An alanine in a surface loop sits at the heart of this site, and the nanobody gathers aromatic side chains around its small methyl group. The target is an antibiotic biosynthesis monooxygenase from Actinomycetes, and the site extends from that loop onto a helix and a strand. Every structure here, and every verdict on whether a mutation strengthens, weakens or preserves binding, is computed rather than measured.

Target sequence: MALNNGTLIHLVAREGKQDEVAAILGEALGSVARDPQTATWYAYRITNTEFGIFGSSESKVPLGQDGHRVLTRLSDDLLAHAPSVQSFDVLASKV

Starting nanobody: QVQLVETGGGLVQPGGSLRLSCTASGFTIEDYMMNWVRQAPGKGLEWLSGIFTDIGLAYYVDSVKGRFTISRDNAKNTLYLQMNSLQPDDTAVYFCARSNENGNWHSLNFPYWGQGTQVTVSS

The two are predicted to dock like this:
Amino acid sequence: MALNNGTLIHLVAREGKQDEVAAILGEALGSVARDPQTATWYAYRITNTEFGIFGSSESKVPLGQDGHRVLTRLSDDLLAHAPSVQSFDVLASKV
Amino acid sequence: QVQLVETGGGLVQPGGSLRLSCTASGFTIEDYMMNWVRQAPGKGLEWLSGIFTDIGLAYYVDSVKGRFTISRDNAKNTLYLQMNSLQPDDTAVYFCARSNENGNWHSLNFPYWGQGTQVTVSS
């Protein structure tokens, strides 16, 4: 399994919305599990209101629009500001 | 060459509306998050809104939520900002800016900016 690219997302929930954001991230695994392009996926909590998503792929084509699918439920009403989204090339990985 | 050109600014009375346009060349806006930022006289830059142009998902700073609407037309490579219920505090130069997918947008470290368009709200 050769990982080629990935996406790193940083999320800040509005005060009072952090549990809803956490729930949406927990539910997203079902969709991600059915996506054959996603090889590695973590959704994690950094602080009370800060969350992250790390996803990676064996595809040489960047995740693009499919990498944004999780964001469709993370609306402006839930987040203090827009998500930060970074794409990256995988240089090395360990399983 | 990457260019962003804002149009649509002008003088408007309080309570009025304006629609700003930002025409992009040298890149396809659908590949990037696109943003509106303003600078009021004597003040720093303020991020207002951003849109993931591929999926149409938009975000706003609280002070403009409900009054401003960001949108895009990917076929025309153009970003828009509809501004309603304008007040004197909205007087500023308005810029469009492109994210580089690897930038921190709230630091406003965008690689490309337009020249800006003046919006003046005065009776």

Residues are numbered sequentially along each chain, without an antibody numbering scheme. At the start, the binder's CDR2 loop reaches from Gln65 to Val85 of the target, CDR3 covers the target's His81 and Ala82, and the framework adds salt bridges to its Arg14 and Asp76. Each variant is made from the best design so far and compared with it.

## Serine at 59

Is predicted binding tighter or looser after Tyr59 to Ser in the binder's CDR2? Far looser. The tyrosine hydrogen-bonds to the backbone of the target's Leu74 and rests against Ser75, Asp76, Leu79, Ala82 and Pro83. Serine keeps a hydroxyl but probably lacks the reach and bulk to do the same work. The variant cannot be placed reliably on the target, and the tyrosine stays.

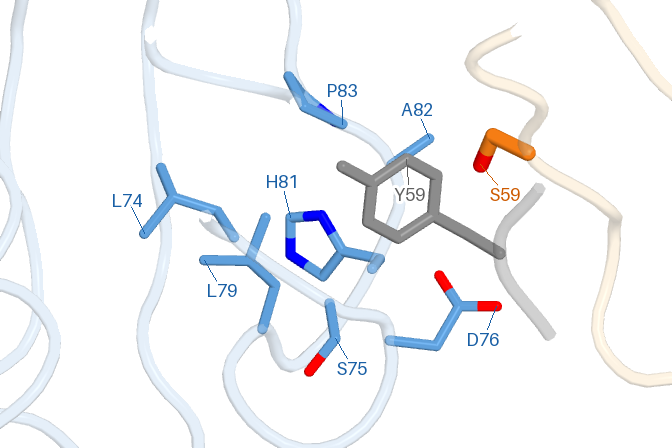
Tyr59 to Ser, with the old side chain gray, the new one orange, and target residues including Leu74, Asp76 and Pro83 blue. Only one of the repeated predictions is pictured each time, with dashes for its possible hydrogen bonds; the text goes by what most predictions agree on, which may be fewer bonds.

## Valine at 59

Should Tyr59 to Val be avoided? Yes, predicted binding drops steeply. Valine is hydrophobic, but it is short and has no side-chain group to offer the backbone of the target's Leu74. No dependable complex emerges, so we can only infer that a little greasy surface is a poor substitute for the ring and its hydroxyl. The mutation is discarded.

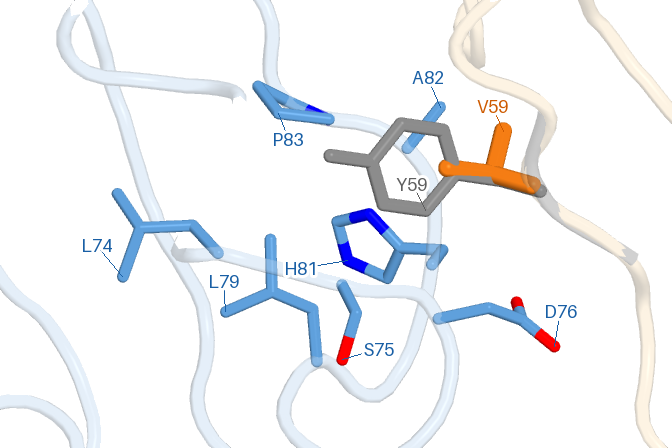
Tyr59 to Val, overlaid on the earlier design's pose near the target's Leu74, Leu79 and Pro83.

## Valine at 57, serine at 59

Is the variant with Leu57 to Val and Tyr59 to Ser, both in CDR2, expected to bind less well than the best design so far? Yes, much less well. Leu57 lies against the target's Leu71, but where the valine would sit is uncertain. The serine alone already causes a large predicted loss, so this result says little about position 57. Neither mutation is kept.

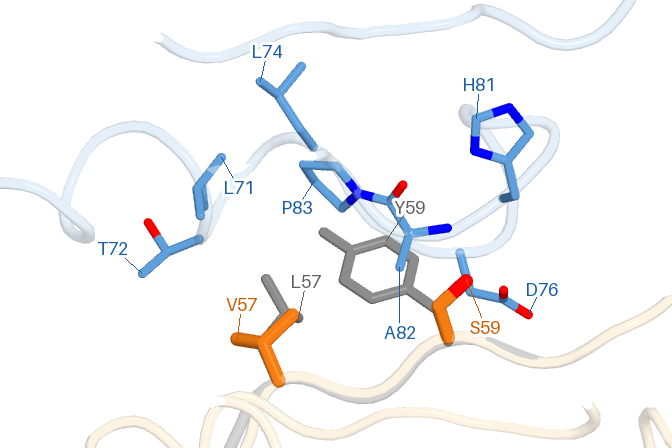
Leu57 to Val and Tyr59 to Ser, overlaid on the earlier pose beside the target's Leu71, Thr72, Leu74 and Asp76.

## Isoleucine at 52

Is Phe52 to Ile, in CDR2, harmful or helpful? Harmful, the prediction says. The phenyl ring bridges His68 and Leu71 on the target's helix and Pro83 and Val85 across from them. Isoleucine is also hydrophobic, but its smaller, branched shape may not span that gap. Its contacts cannot be assigned with confidence, and Phe52 remains.

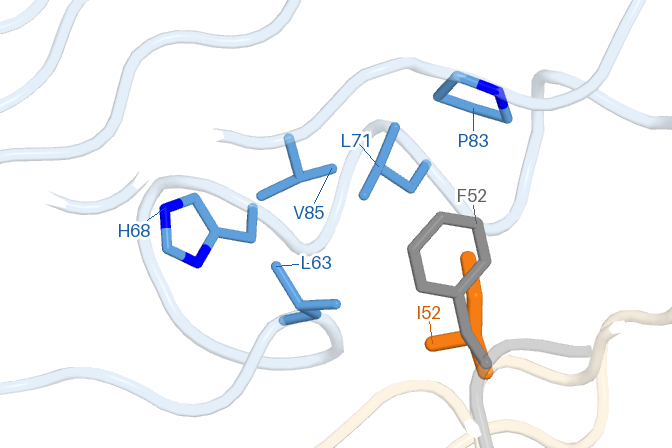
Phe52 to Ile among the target's His68, Leu71, Pro83 and Val85.

## Aspartate at 30

Hypothetically, would Glu30 to Asp in CDR1 make this nanobody worse at binding or better? Neither: predicted binding is about the same. Both side chains only graze the target's Gln65, and both carry a negative charge, so little seems to be at stake at this edge of the interface. The starting design remains the best so far.

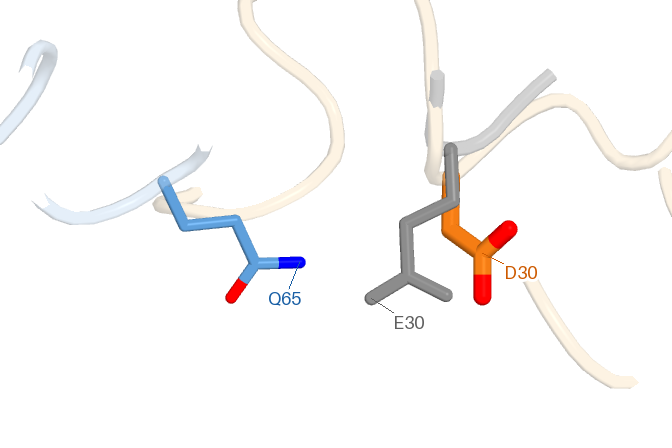
Glu30 to Asp near the target's Gln65.

## Phenylalanine at 33, methionine at 103

Tighter or looser binding after Met33 to Phe in CDR1 and Gly103 to Met in CDR3? Tighter, as computed. Met33 hardly reaches the target's Ala82, whereas the phenylalanine settles against it. Gly103 has no lasting contact, whereas the methionine leans on the target's Val85 and pairs with it through a backbone hydrogen bond.

Both mutations plausibly fill unused space beside nonpolar target residues, but they arrive together and the credit cannot be divided. Both are carried forward.

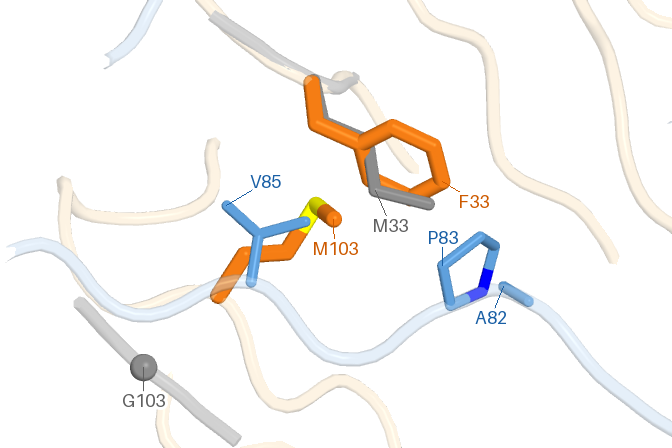
Met33 to Phe and Gly103 to Met, with the old binder overlaid on the new pose beside the target's Ala82, Pro83 and Val85.

## Tyrosine at 58, arginine at 59

Should the CDR2 pair Ala58 to Tyr and Tyr59 to Arg be avoided? Yes, modelled binding falls sharply. Ala58 only brushes the target's Asp76, while Tyr59 nestles among its Asp76, Leu79, Ala82 and Pro83. Arginine might seem a natural partner for the aspartate, but its charge would also face those nonpolar neighbours. With no trustworthy structure, crowding at 58 cannot be excluded either. Both mutations are dropped.

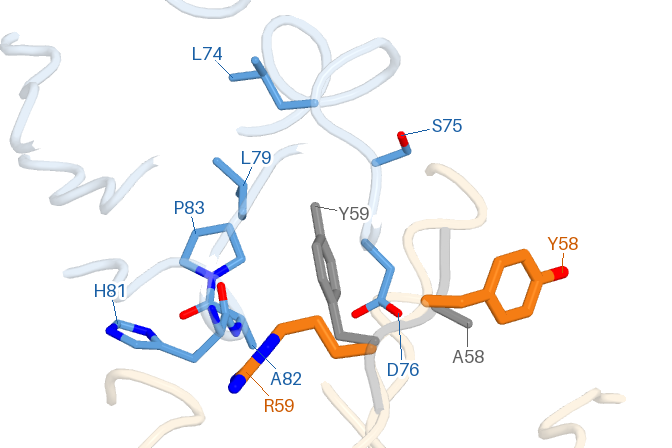
Ala58 to Tyr and Tyr59 to Arg, overlaid on the earlier pose near the target's Asp76, Leu79 and Ala82.

## Valine at 57

Does the variant with only Leu57 to Val bind less well than the best design so far? No, it is predicted to bind better. Leucine touches the target's Leu71, and valine touches both Leu71 and Thr72. Nearby, the binder's Asp54 and Ile55 gain contact with the target's Gln65, and Ile55 also meets Thr72, although the binder's His106 loses a hydrogen bond to the target's His81.

The shorter side chain may let CDR2 sit more snugly along the helix. The mutation is kept, and it shows why a poor result for a pair should not condemn both members.

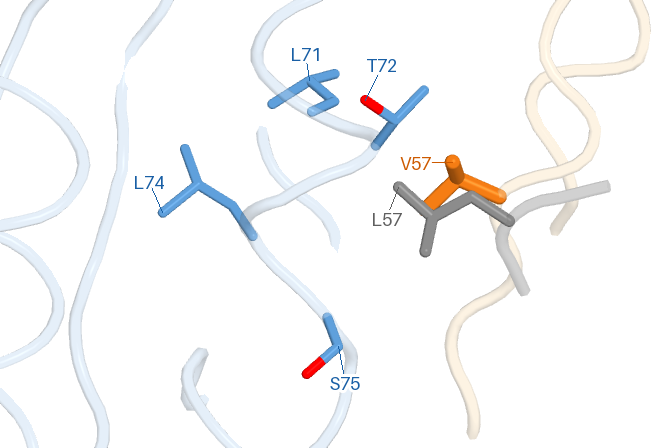
Leu57 to Val beside the target's Leu71, Thr72, Leu74 and Ser75.

## Isoleucine at 105

Is Trp105 to Ile, in CDR3, harmful or helpful? Apparently harmful to predicted binding. Tryptophan covers the target's His81 and Ala82 and hydrogen-bonds to the Ala82 backbone. Isoleucine, smaller and without a side-chain donor, retains only the packing against Ala82. The binder's Phe33, Ile55 and Val57 also lose contacts, which suggests that the tryptophan helps seat the wider interface. Trp105 stays.

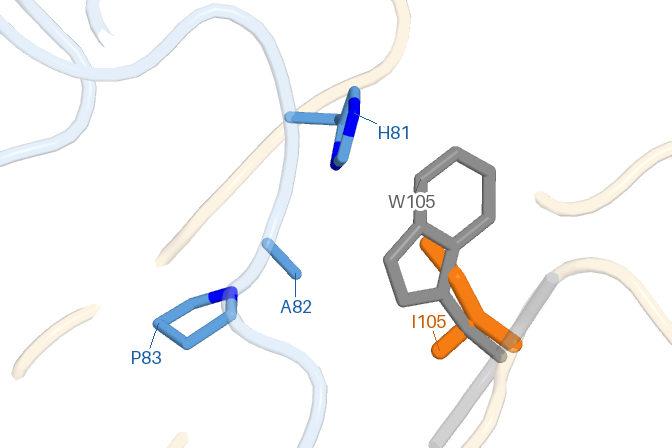
Trp105 to Ile beside the target's His81, Ala82 and Pro83.

## Isoleucine at 103, glycine at 108

Would Met103 to Ile with Leu108 to Gly, both in CDR3, make binding worse or better? Worse, by prediction. In the best design so far, Met103 touches the target's His68 and Val85. Isoleucine holds Val85, with a backbone hydrogen bond, but misses His68. The binder's Trp105 gains a hydrogen bond to the target's His81, while binder residues Phe33 and Ile55 lose contacts.

Position 108 makes no persistent contact in either form, though glycine could loosen the loop. Either mutation might be responsible, and neither is kept.

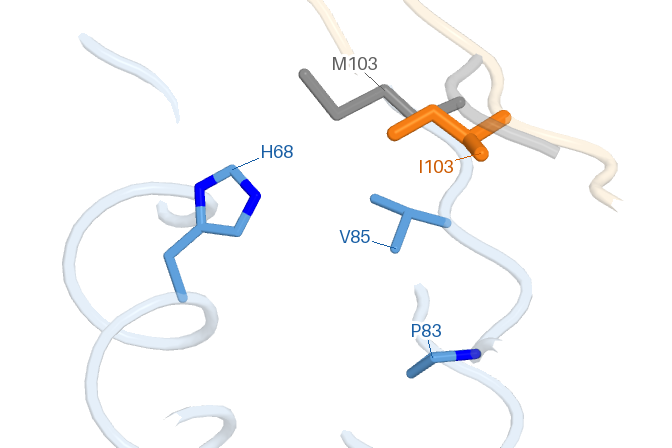
Met103 to Ile near the target's His68, Pro83 and Val85.

## Tyrosine at 52, valine at 55

Is binding tighter or looser after Phe52 to Tyr and Ile55 to Val in CDR2? Much looser, as modelled. Tyrosine keeps the ring's contacts with the target's Leu71, Pro83 and Val85, adds His68, and hydrogen-bonds to the Pro83 backbone. The binder's Asp54 also gains packing against that histidine. Valine retains the target's His68 and Thr72 but gives up Gln65. These contacts do not explain so large a loss, and the pair is set aside.

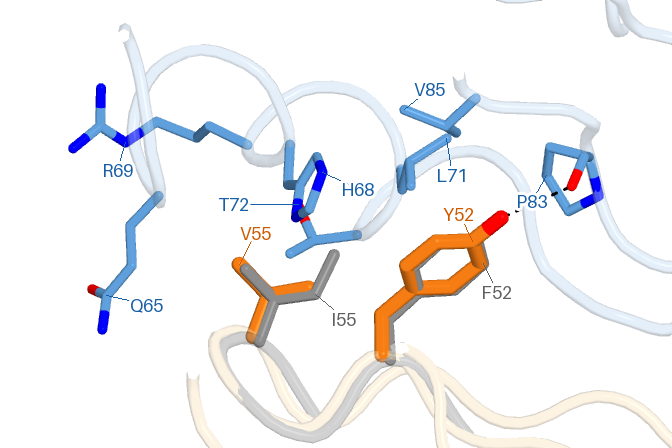
Phe52 to Tyr and Ile55 to Val among the target's Gln65, His68, Leu71, Thr72, Pro83 and Val85.

## Lysine at 59

Should Tyr59 to Lys be avoided? Yes, computed binding drops a long way, and no convincing bound arrangement is found. Lysine could in principle pair with the target's Asp76, but a flexible, charged chain probably cannot replace a flat ring against Leu79, Ala82 and Pro83. The tyrosine is retained.

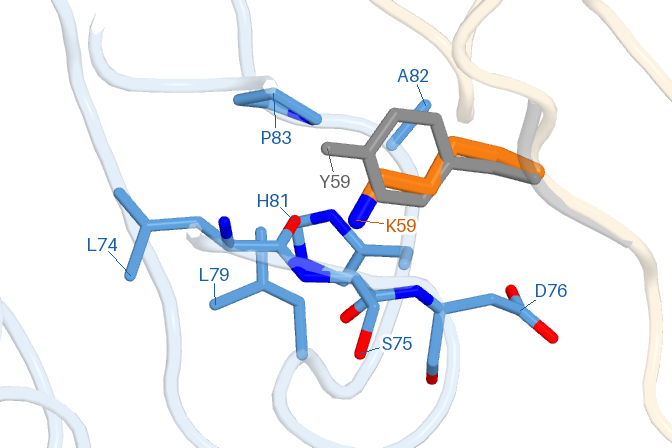
Tyr59 to Lys, overlaid on the earlier pose beside the target's Asp76, Leu79, Ala82 and Pro83.

## Valine at 59 in a new background

With Phe33, Val57 and Met103 now in the binder, does the Tyr59 to Val variant bind less well than the best design so far? Yes, far less well in the prediction, and again its placement is unresolved. The gains elsewhere apparently cannot make up for the tyrosine's packing and its bond to the target's Leu74. The mutation is left behind.

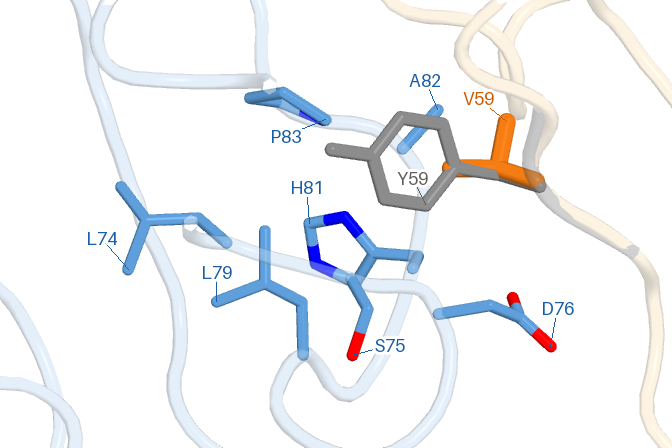
Tyr59 to Val, overlaid on the earlier pose near the target's Leu74, Asp76 and Ala82.

## Glycine at 102

Is Asn102 to Gly, in CDR3, harmful or helpful? Harmful, going by the computation. Asparagine lies against Gln86 on the target's strand and hydrogen-bonds to the backbone of Ser87. Glycine instead makes a backbone bond with the target's Val85. The binder also loses Phe33's packing and Trp105's hydrogen bond at the target's Ala82, and Met103's packing at its Val85. A more flexible, less anchored CDR3 may be shifting, and Asn102 stays.

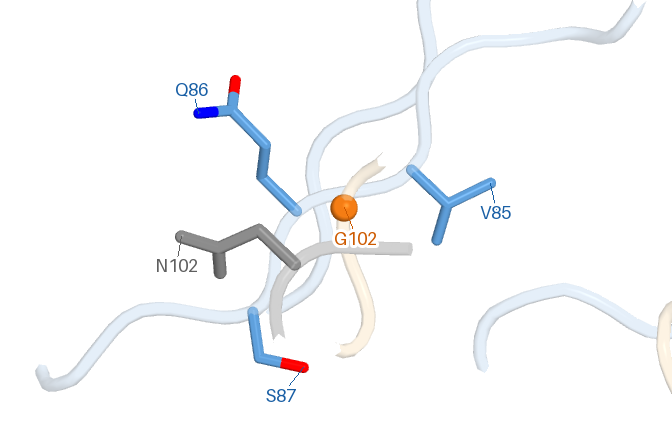
Asn102 to Gly along the target's Val85, Gln86 and Ser87.

## Tyrosine at 55, phenylalanine at 59

Hypothetically, would Ile55 to Tyr with Tyr59 to Phe make binding worse or better? Much worse is the prediction, with no reliable complex to inspect. Phenylalanine keeps the ring but lacks the hydroxyl for bonding to the target's Leu74. A tyrosine at 55 may be too bulky where isoleucine fits against the target's Gln65, His68 and Thr72. The variant cannot separate these explanations, and both mutations are dropped.

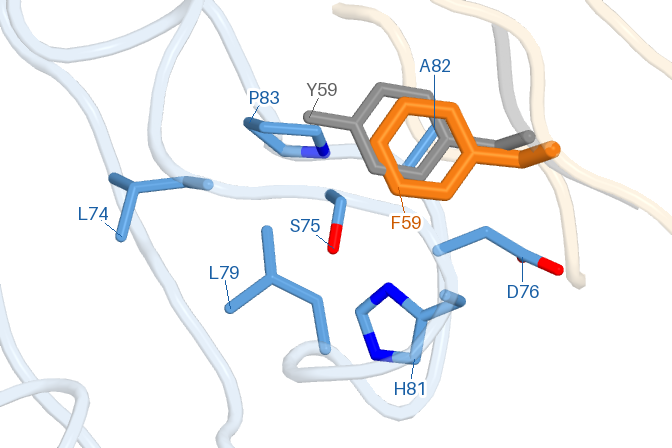
Tyr59 to Phe beside the target's Leu74, Asp76, Leu79 and Pro83.

## Histidine at 59

Tighter or looser binding after Tyr59 to His? Far looser, by prediction. Histidine still touches the target's Asp76, Ala82 and Pro83, but it hydrogen-bonds to Asp76 instead of the Leu74 backbone and no longer reaches Leu79. The binder's Phe33 and Met103 also lose contacts. A polar ring seems insufficient without tyrosine's length, so the best design so far is unchanged.

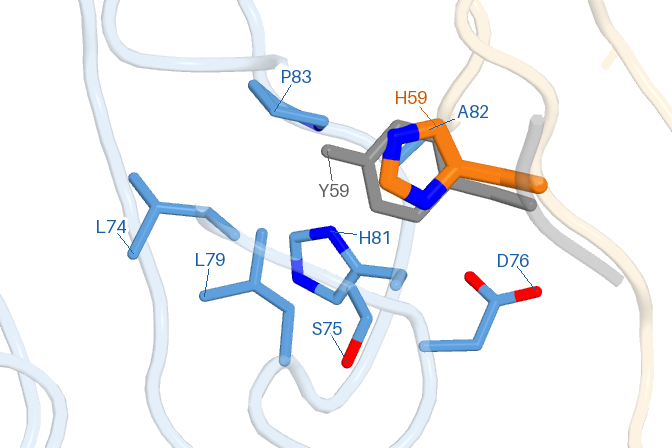
Tyr59 to His among the target's Leu74, Asp76, Leu79, Ala82 and Pro83.

## Asparagine at 52, valine at 102

Should Phe52 to Asn with Asn102 to Val be avoided? Yes, expected binding falls heavily. The first mutation puts a small polar group against the target's nonpolar Leu71, Pro83 and Val85. The second removes the amide that lies by its Gln86 and Ser87. Either mismatch could matter, but the variant's position on the target is too uncertain to tell. Neither goes forward.

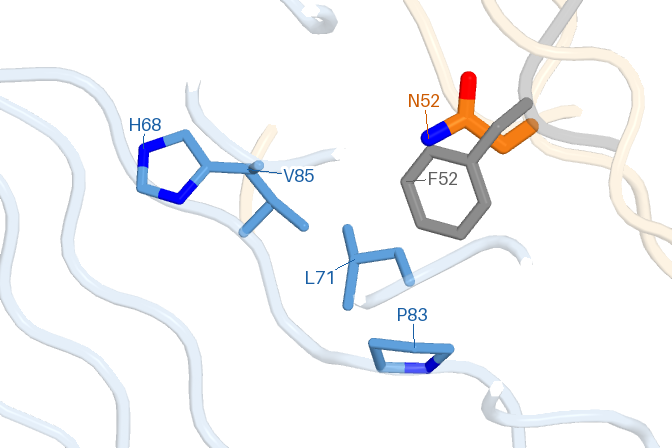
Phe52 to Asn near the target's His68, Leu71, Pro83 and Val85.

## Leucine at 52, isoleucine at 57

Does the variant with Phe52 to Leu and Val57 to Ile bind less well than the best design so far? Yes, it is modelled to bind far less well. Leucine keeps the target's Leu71 but loses Pro83 and Val85, while isoleucine keeps Thr72 but loses Leu71. The binder's Met103 trades the target's His68 for Pro83, and binder residues Phe33 and Ile55 lose contacts. Both mutations preserve hydrophobicity, so shape is the likely problem, and the pair is discarded.

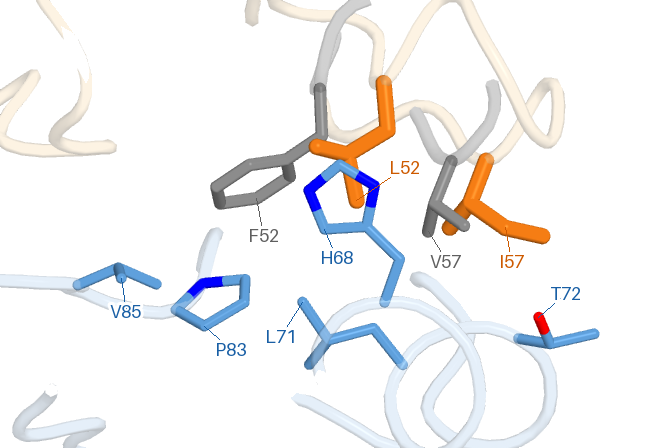
Phe52 to Leu and Val57 to Ile beside the target's His68, Leu71, Thr72, Pro83 and Val85.

## What this target wants

The best design overall carries Met33 to Phe, Leu57 to Val and Gly103 to Met. It is predicted to bind far better than the start, with moderate confidence in the modelled interface.

Final nanobody: QVQLVETGGGLVQPGGSLRLSCTASGFTIEDYFMNWVRQAPGKGLEWLSGIFTDIGVAYYVDSVKGRFTISRDNAKNTLYLQMNSLQPDDTAVYFCARSNENMNWHSLNFPYWGQGTQVTVSS

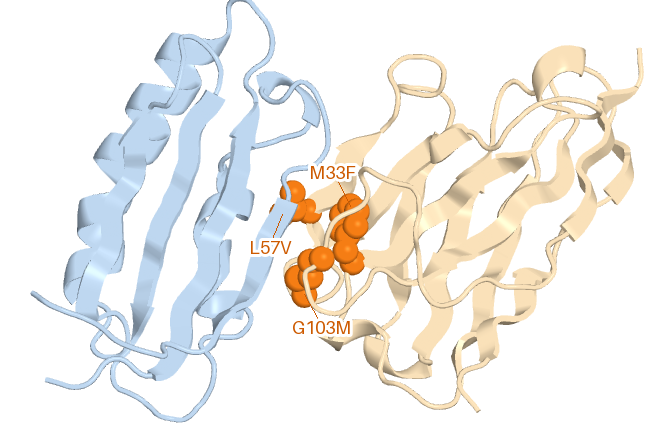
The whole final complex, with the target pale blue, the binder pale orange and the side chains that differ from the start as orange spheres.

Above all, the predictions favor tyrosine at binder position 59, with its ring against the target's Leu79, Ala82 and Pro83 and a hydrogen bond to the Leu74 backbone. Every variant that replaces it fares far worse. They also favor phenylalanine at 52 to span the target's Leu71, Pro83 and Val85, tryptophan at 105 over its His81 and Ala82, and asparagine at 102 along its strand.

Around that core, the predictions favor closely fitted hydrophobic side chains on the binder: a compact valine at 57 against the helix, and phenylalanine at 33 together with methionine at 103. Isoleucine at 55 also lies along the helix, though it is never tested alone, and peripheral position 30 accepts either acidic residue.

They argue against small or charged side chains at 59, aliphatic substitutes for the rings at 52 and 105, and glycine at 102. Even a conservative mutation or an extra hydrogen bond is no assurance of better predicted binding, because this site appears to reward the exact reach and shape of a side chain.